# Designing a minibinder for nicotinic acid mononucleotide adenylyltransferase

The target is nicotinic acid mononucleotide adenylyltransferase from Paenibacillus.

Target sequence: MAREVYSVPYGYEPQEDEIKGTLIYYDDFDGVEDKELANALELTESKKFKKLVLYPLHDATINRMLKHSTQPFYKREDRLHDWKRDQSNERLIMVEGWEGKRKKYTPMEAALRHLTEYYPAPHFVFISPLYANLFASYSFFDEWIKKIRLIINDKPRELHPNLMKYENRWEIITGRDENK

Starting binder: HFSFSSAILAAFWFLIQIYRQQLENLRQRLRQAKASSDGDGDEEIEEIEDEIDELEDALEELDEAMAEARERQSQ

This is the structural model for those sequences.
């Protein structure tokens, strides 16, 4: 084994960490509780992300992907805006209305492309086990898991085998457990 | 040694790759159209967006079909 010997120049200080990028909360937010939103914001602050982006899915997207209906997009979006206005650090929070402007089914890959082009890198996607497993089932998963990092926000009952191929690209971070 | 089920999955995968290449090409054309948008460019933009929508929907169907085929194969 070759061993390099070097000296650190006098007065040299290591560069600080790279700019923390964007935490993207990709979800339907249907019936979302304040605790879930607060967990995302707490993670944004503790990991020193520049921005928390709340990305509510259009009801057409949810119906196409999961075959299930929700409250209309504008009601879920308004709920997120109301929560944001109550936060002392409101400036960290963006409620992303892009799917509301599209008014139609927006594939997950299209959402990821838009978000990663619009918000500063690096990109971390805060995502439920349900949506993480769905992401892993898509043919574009292999390409995109190399571009973003995933934070799974709850304990999964099971994980899609494709996630196991990229264990270094995701982690599970659950919110505070009020029971202990 | 090949099975009929494996041939079907391979065909779905191949078609997906073709559609993804077409989608990338359409996205490139859309970028170019938006960069030079004048009145005529708006009609072209809408047409390209419609083609992208159709292709994205077809890809969702193909991914769904592949997932179902794999599920039956594992039963």
């Amino acid at each position: 084994m070759a061993r390099e010997v070097y000296s650190v120049p006098y007065g040299y200080e290591p560069q600080e960490d790279e700019i923390k990028g964007t935490l993207i909360y990709y979800d339907d937010f249907d019936g979302v509780e304040d605790k879930e939103l607060a967990n995302a914001l707490e993670l944004t602050e503790s990991k020193k992300f520049k921005k928390l982006v709340l990305y509510p899915l259009h009801d057409a997207t949810i119906n196409r992907m999961l075959k299930h209906s929700t409250q209309p997009f504008y009601k879920r979006e308004d709920r997120l805006h109301d929560w944001k206005r109550d936060q002392s650090n409101e400036r960290l929070i963006m409620v992303e209305g892009w799917e509301g402007k599209r008014k139609k089914y927006t594939p997950m890959e299209a959402a990821l492309r838009h978000l990663t082009e619009y918000y500063p890198a690096p990109h971390f996607v805060f995502i439920s086990p349900l949506y993480a497993n769905l992401f892993a089932s898509y043919s574009f998963f292999d390409e995109w898991i190399k571009k973003i990092r995933l934070i799974i926000n709850d304990k999964p009952r099971e994980l899609h085998p494709n996630l196991m191929k990229y264990e270094n690209r995701w982690e599970i971070i659950t919110g505070r457990d009020e029971n202990k | 040694h090949f099975s009929f089920s494996s041939a079907i999955l391979a065909a779905f995968w191949f078609l997906i790759q073709i559609y993804r290449q077409q989608l990338e090409n359409l996205r490139q054309r859309l970028r170019q159209a938006k960069a030079s948008s004048d009145g005529d460019g708006d009609e072209e933009i809408e047409e390209i967006e419609d083609e992208i929508d159709e292709l994205e929907d077809a890809l969702e169907e193909l991914d769904e079909a592949m997932a179902e085929a794999r599920e039956r194969q594992s039963q």

All structures and binding effects described here are computed, not measured.

## The acidic face of helix 2

Binder E60 hydrogen-bonds to target Y105 and Y138, E61 grazes target R64, and D63 hydrogen-bonds to target S139. What happens with E60W, E61W and D63L?

Result: Predicted binding is weaker, and the candidate has no reliable placement. Bulky hydrophobic side chains probably suit this polar patch poorly. The starting binder remains the working design.

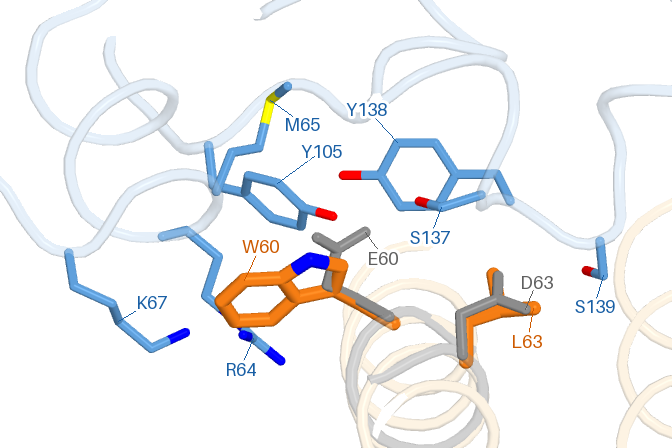
E60W and D63L overlaid on the earlier pose near target Y105, Y138 and S139, with old side chains gray, new ones orange and target residues blue. Throughout, dashed lines are the polar contacts of just the one model drawn; only those that persist from model to model count as bonds in the text.

How do E61D and E71A fare, when E61 only brushes target R64 and E71 has no steady partner?

Result: The modelled interaction gets much stronger, and both changes enter the working design. D61 forms a salt bridge with target R64, binder E24 gains one with target R113, and A71 stays out of contact. The shorter acid may position its charge better, though its effect is not isolated.

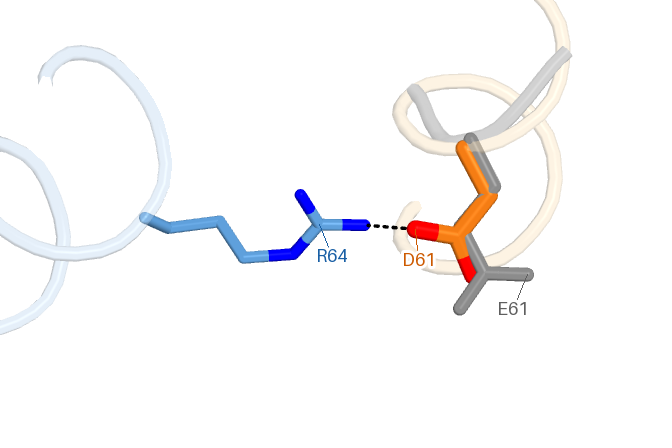
E61D beside target R64.

Binder D53 forms a salt bridge with target K104, while D63 lies against target Y138 and S139. What follows from D53E and D63S?

Result: The candidate underperforms badly in silico, with no dependable pose. Serine may be too short to reproduce D63's hydrogen bonds, and glutamate may fit differently beside the lysine.

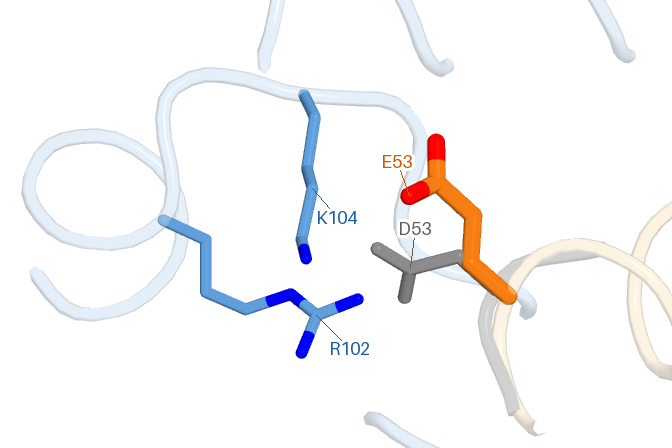
D53E overlaid on the earlier pose near target R102 and K104.

Binder D63 bonds to target S139, including its backbone, and E64 pairs with target R64 and K67. What do D63E and E64Q do?

Result: Predicted binding is far weaker, and the placement is uncertain. An extra methylene could misalign the hydrogen bonds at 63, while glutamine gives up the charge at 64.

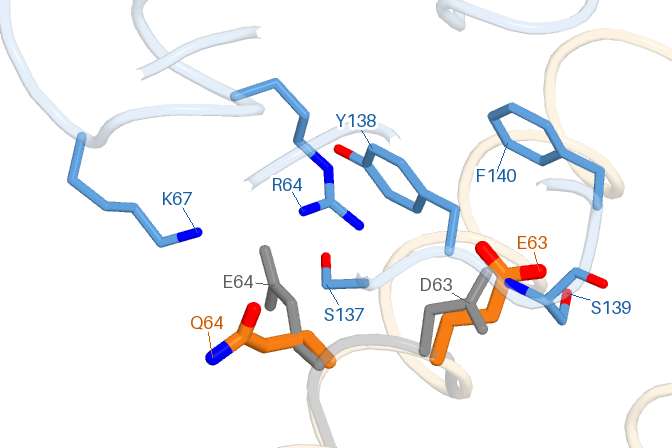
D63E and E64Q overlaid on the earlier pose near target R64, K67, Y138 and S139.

Binder E56 rests against target P107, D57 pairs with target R64, and E60 bonds to target Y105 and Y138. How does the interface respond to E56W, D57E and E60W?

Result: The modelled interaction gets much weaker, with no trustworthy pose. Both candidates carrying W60 have lost ground, suggesting that its ring crowds the tyrosines, though it never appears alone.

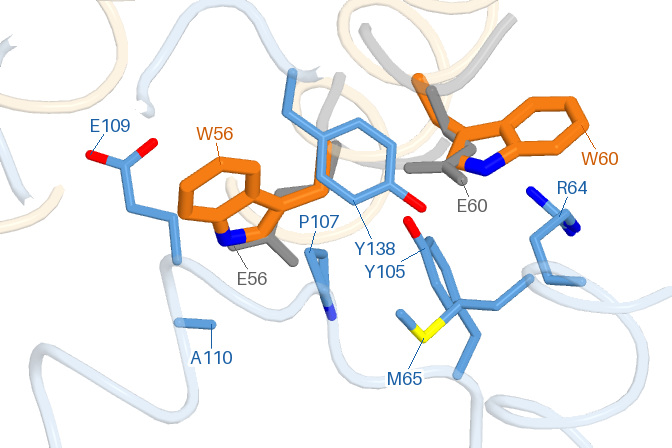
E60W and E56W near target Y105, P107 and Y138.

## Contacts across both helices

Binder E24 pairs with target R113, and E64 with target R64 and K67. What is the effect of E24D and E64Y?

Result: In silico, this candidate underperforms by a wide margin and cannot be placed reliably. Aspartate may fall short of the arginine, and tyrosine replaces a charge with a large ring.

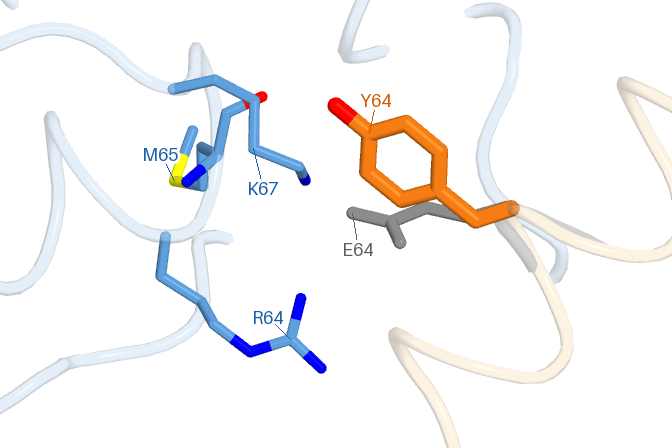
E64Y overlaid on the earlier pose near target R64, M65 and K67.

Binder I16 and D63 both touch target S139, and E64 pairs with target R64 and K67. Where do I16Q, D63S and E64K lead?

Result: Predicted binding is much weaker, and no pose is convincing. Lysine would face two positive target residues, so repulsion plausibly compounds the loss of D63.

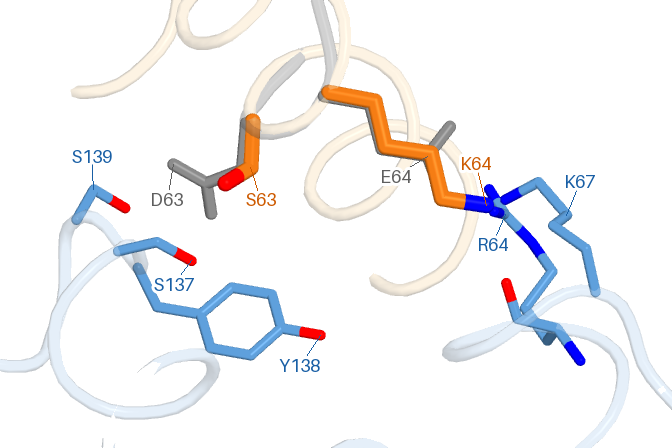
D63S and E64K overlaid on the earlier pose near target R64, K67 and S139.

With binder D53 paired to target K104 and E56 against target P107, what comes of D53E and E56L?

Result: The modelled interaction weakens sharply, leaving the pose unresolved. Leucine seems a reasonable neighbor for proline and glutamate keeps the charge, so the old contacts offer no clear explanation.

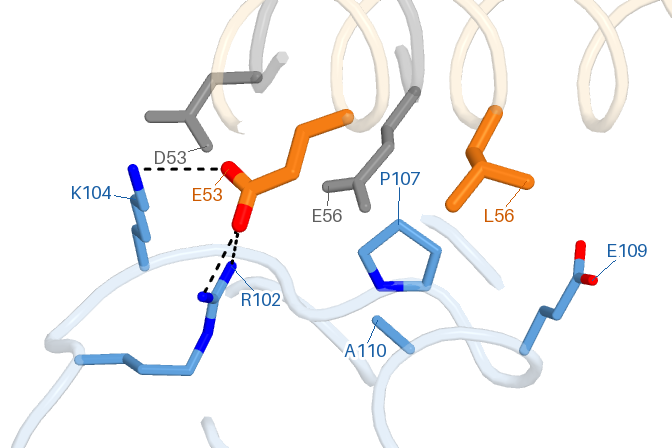
D53E and E56L near target R102, K104 and P107.

Binder D53 and D61 form salt bridges with target K104 and R64, respectively. How does a candidate with D53S and D61Y compare?

Result: It underperforms heavily in silico and lacks a credible pose. Neither replacement can form a salt bridge, and losing both at once may cost too much.

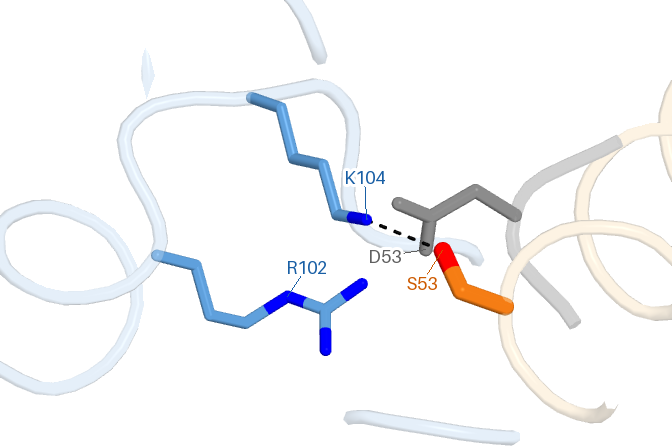
D53S near target R102 and K104.

Binder Q21 has no steady contact, E60 bonds to target Y105 and Y138, and E64 pairs with target R64 and K67. What about Q21G, E60Q and E64I?

Result: Predicted binding is weaker, and the pose shifts. Q60 hydrogen-bonds to the backbone of target M108, and I64 leans on target R64. Binder R20 and D53 gain salt bridges, but E24 loses its own, and E56 approaches the like-charged target E109. G21 makes no steady contact, though glycine may loosen helix 1.

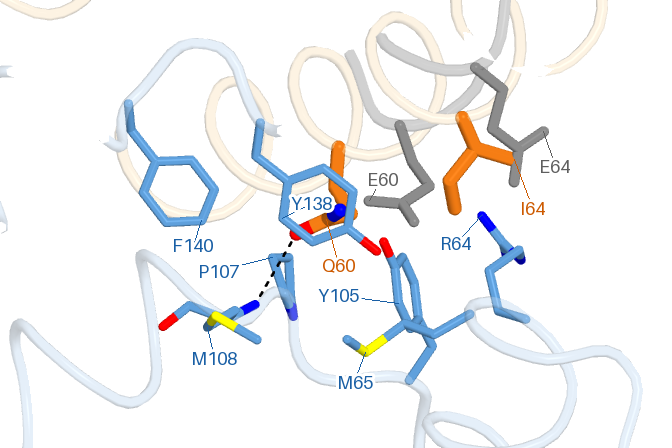
E60Q and E64I near target R64, Y105, P107, M108 and Y138.

## Around the target's 102–109 and 137–140 segments

Neither F12 nor A67 of the binder touches the target steadily. Do F12L and A67N make a difference?

Result: The modelled interaction gets stronger, and the working design takes both changes. N67 hydrogen-bonds to the backbone of target S137, which alanine's side chain cannot do. That bond is a likely contributor, as L12 stays out of contact and binder E24 loses its salt bridge with target R113.

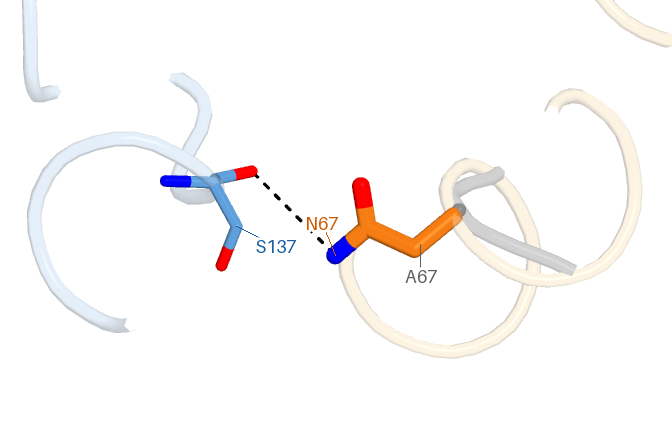
A67N beside target S137.

Binder D61 pairs with target R64, D63 bonds to target S139, and E64 now pairs only with target K67. What happens with D61E, D63Y and E64Q?

Result: Predicted binding is far weaker, with the placement in doubt. Every candidate replacing D63 has lost ground, always alongside other changes, which suggests that aspartate's size and hydrogen bonding matter here.

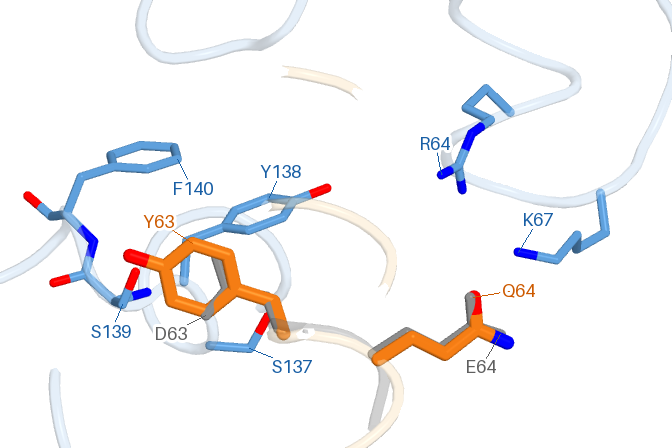
D63Y and E64Q overlaid on the earlier pose near target K67, Y138 and S139.

Binder E46 has no steady partner, D53 now pairs with target R102 and K104, and E60 bonds to target Y105 and Y138. How do E46K, D53L and E60Q perform?

Result: The candidate outperforms the working design in silico and replaces it. In a shifted pose, L53 nestles against target R102 and P107, while Q60 hydrogen-bonds to target Y105 and the M108 backbone. Binder R27 gains a salt bridge with target E143, and K46 makes no steady contact. Leucine's hydrophobic packing may make up for the lost salt bridges. Q60 also appeared in a weaker candidate, so its value may depend on its companions.

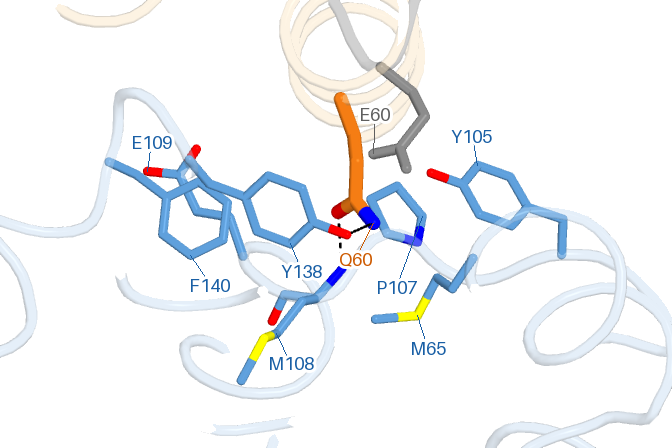
E60Q near target Y105, P107, M108 and Y138.

Binder R20 forms salt bridges with target E109 and E143, E64 now bonds to target Y138, and E68 pairs with target K67. What follows from R20M, E64D and E68K?

Result: The modelled interaction gets much weaker. M20 only grazes target S139, D64 hardly reaches target Y138, and K68 has no steady partner. Losing complementary charges on both helices is the likely cause.

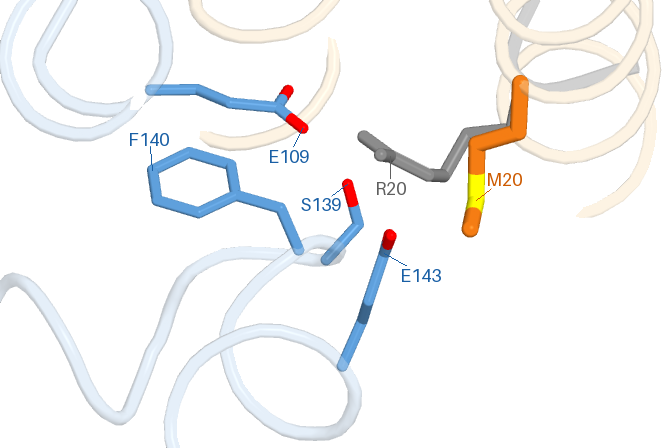
R20M near target E109, S139, F140 and E143.

Binder K34 has no steady contact, D57 pairs with target R64, and E64 bonds to target Y138. What do K34R, D57E and E64I bring?

Result: Predicted binding is stronger, and all three changes are kept. R34 forms a salt bridge with target E117, E57 switches to target R102, and I64 rests against target R64. Longer reach may explain the new pairings. E57 and I64 each appeared in weaker candidates too, so context probably matters, and no single change earns the credit.

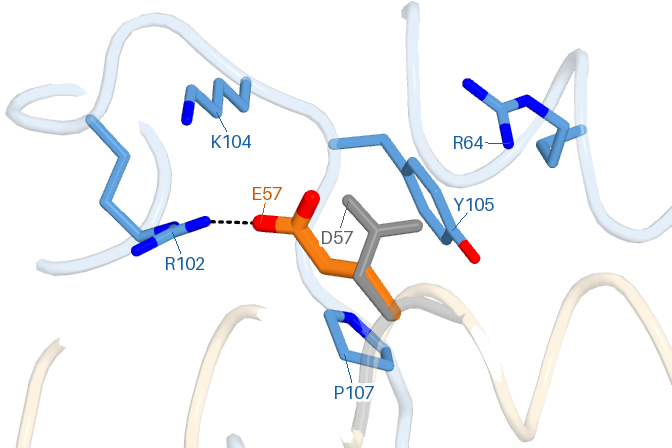
D57E near target R64, R102, Y105 and P107.

## The whole interface

That candidate is the best overall, with a confidently modelled interface and predicted binding far stronger than at the start. It carries F12L, K34R, E46K, D53L, D57E, E60Q, E61D, E64I, A67N and E71A.

Final binder: HFSFSSAILAALWFLIQIYRQQLENLRQRLRQARASSDGDGDEEIKEIEDEILELEEALQDLDIAMNEARARQSQ

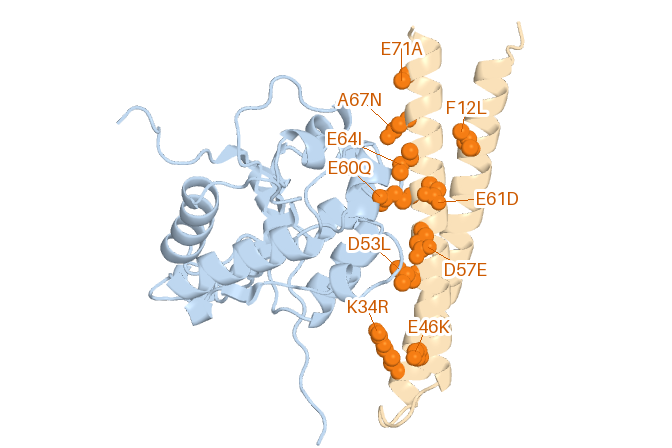
The final complex, with the target pale blue, the binder pale orange and side chains that differ from the start as orange spheres.

The predictions favor arginines on binder helix 1: R20 and R27 facing target E109 and E143, and R34 facing target E117. On helix 2 they favor acids, with E56, E57, D61 and E68 meeting target R113, R102, R64 and K67, respectively.

Among these charges, the favored polar side chains are Q60 for the target's M108 backbone, D63 for target S139 and N67 for target S137. Aliphatic side chains fit at 53, beside target P107, and at 64, against target R64.

The predictions argue against replacing D63, removing R20's charge, placing aromatic rings at 60, 61 or 64, and pointing lysines toward target R64 and K67. Since changes always came in groups, each preference is an inference from the combinations tried.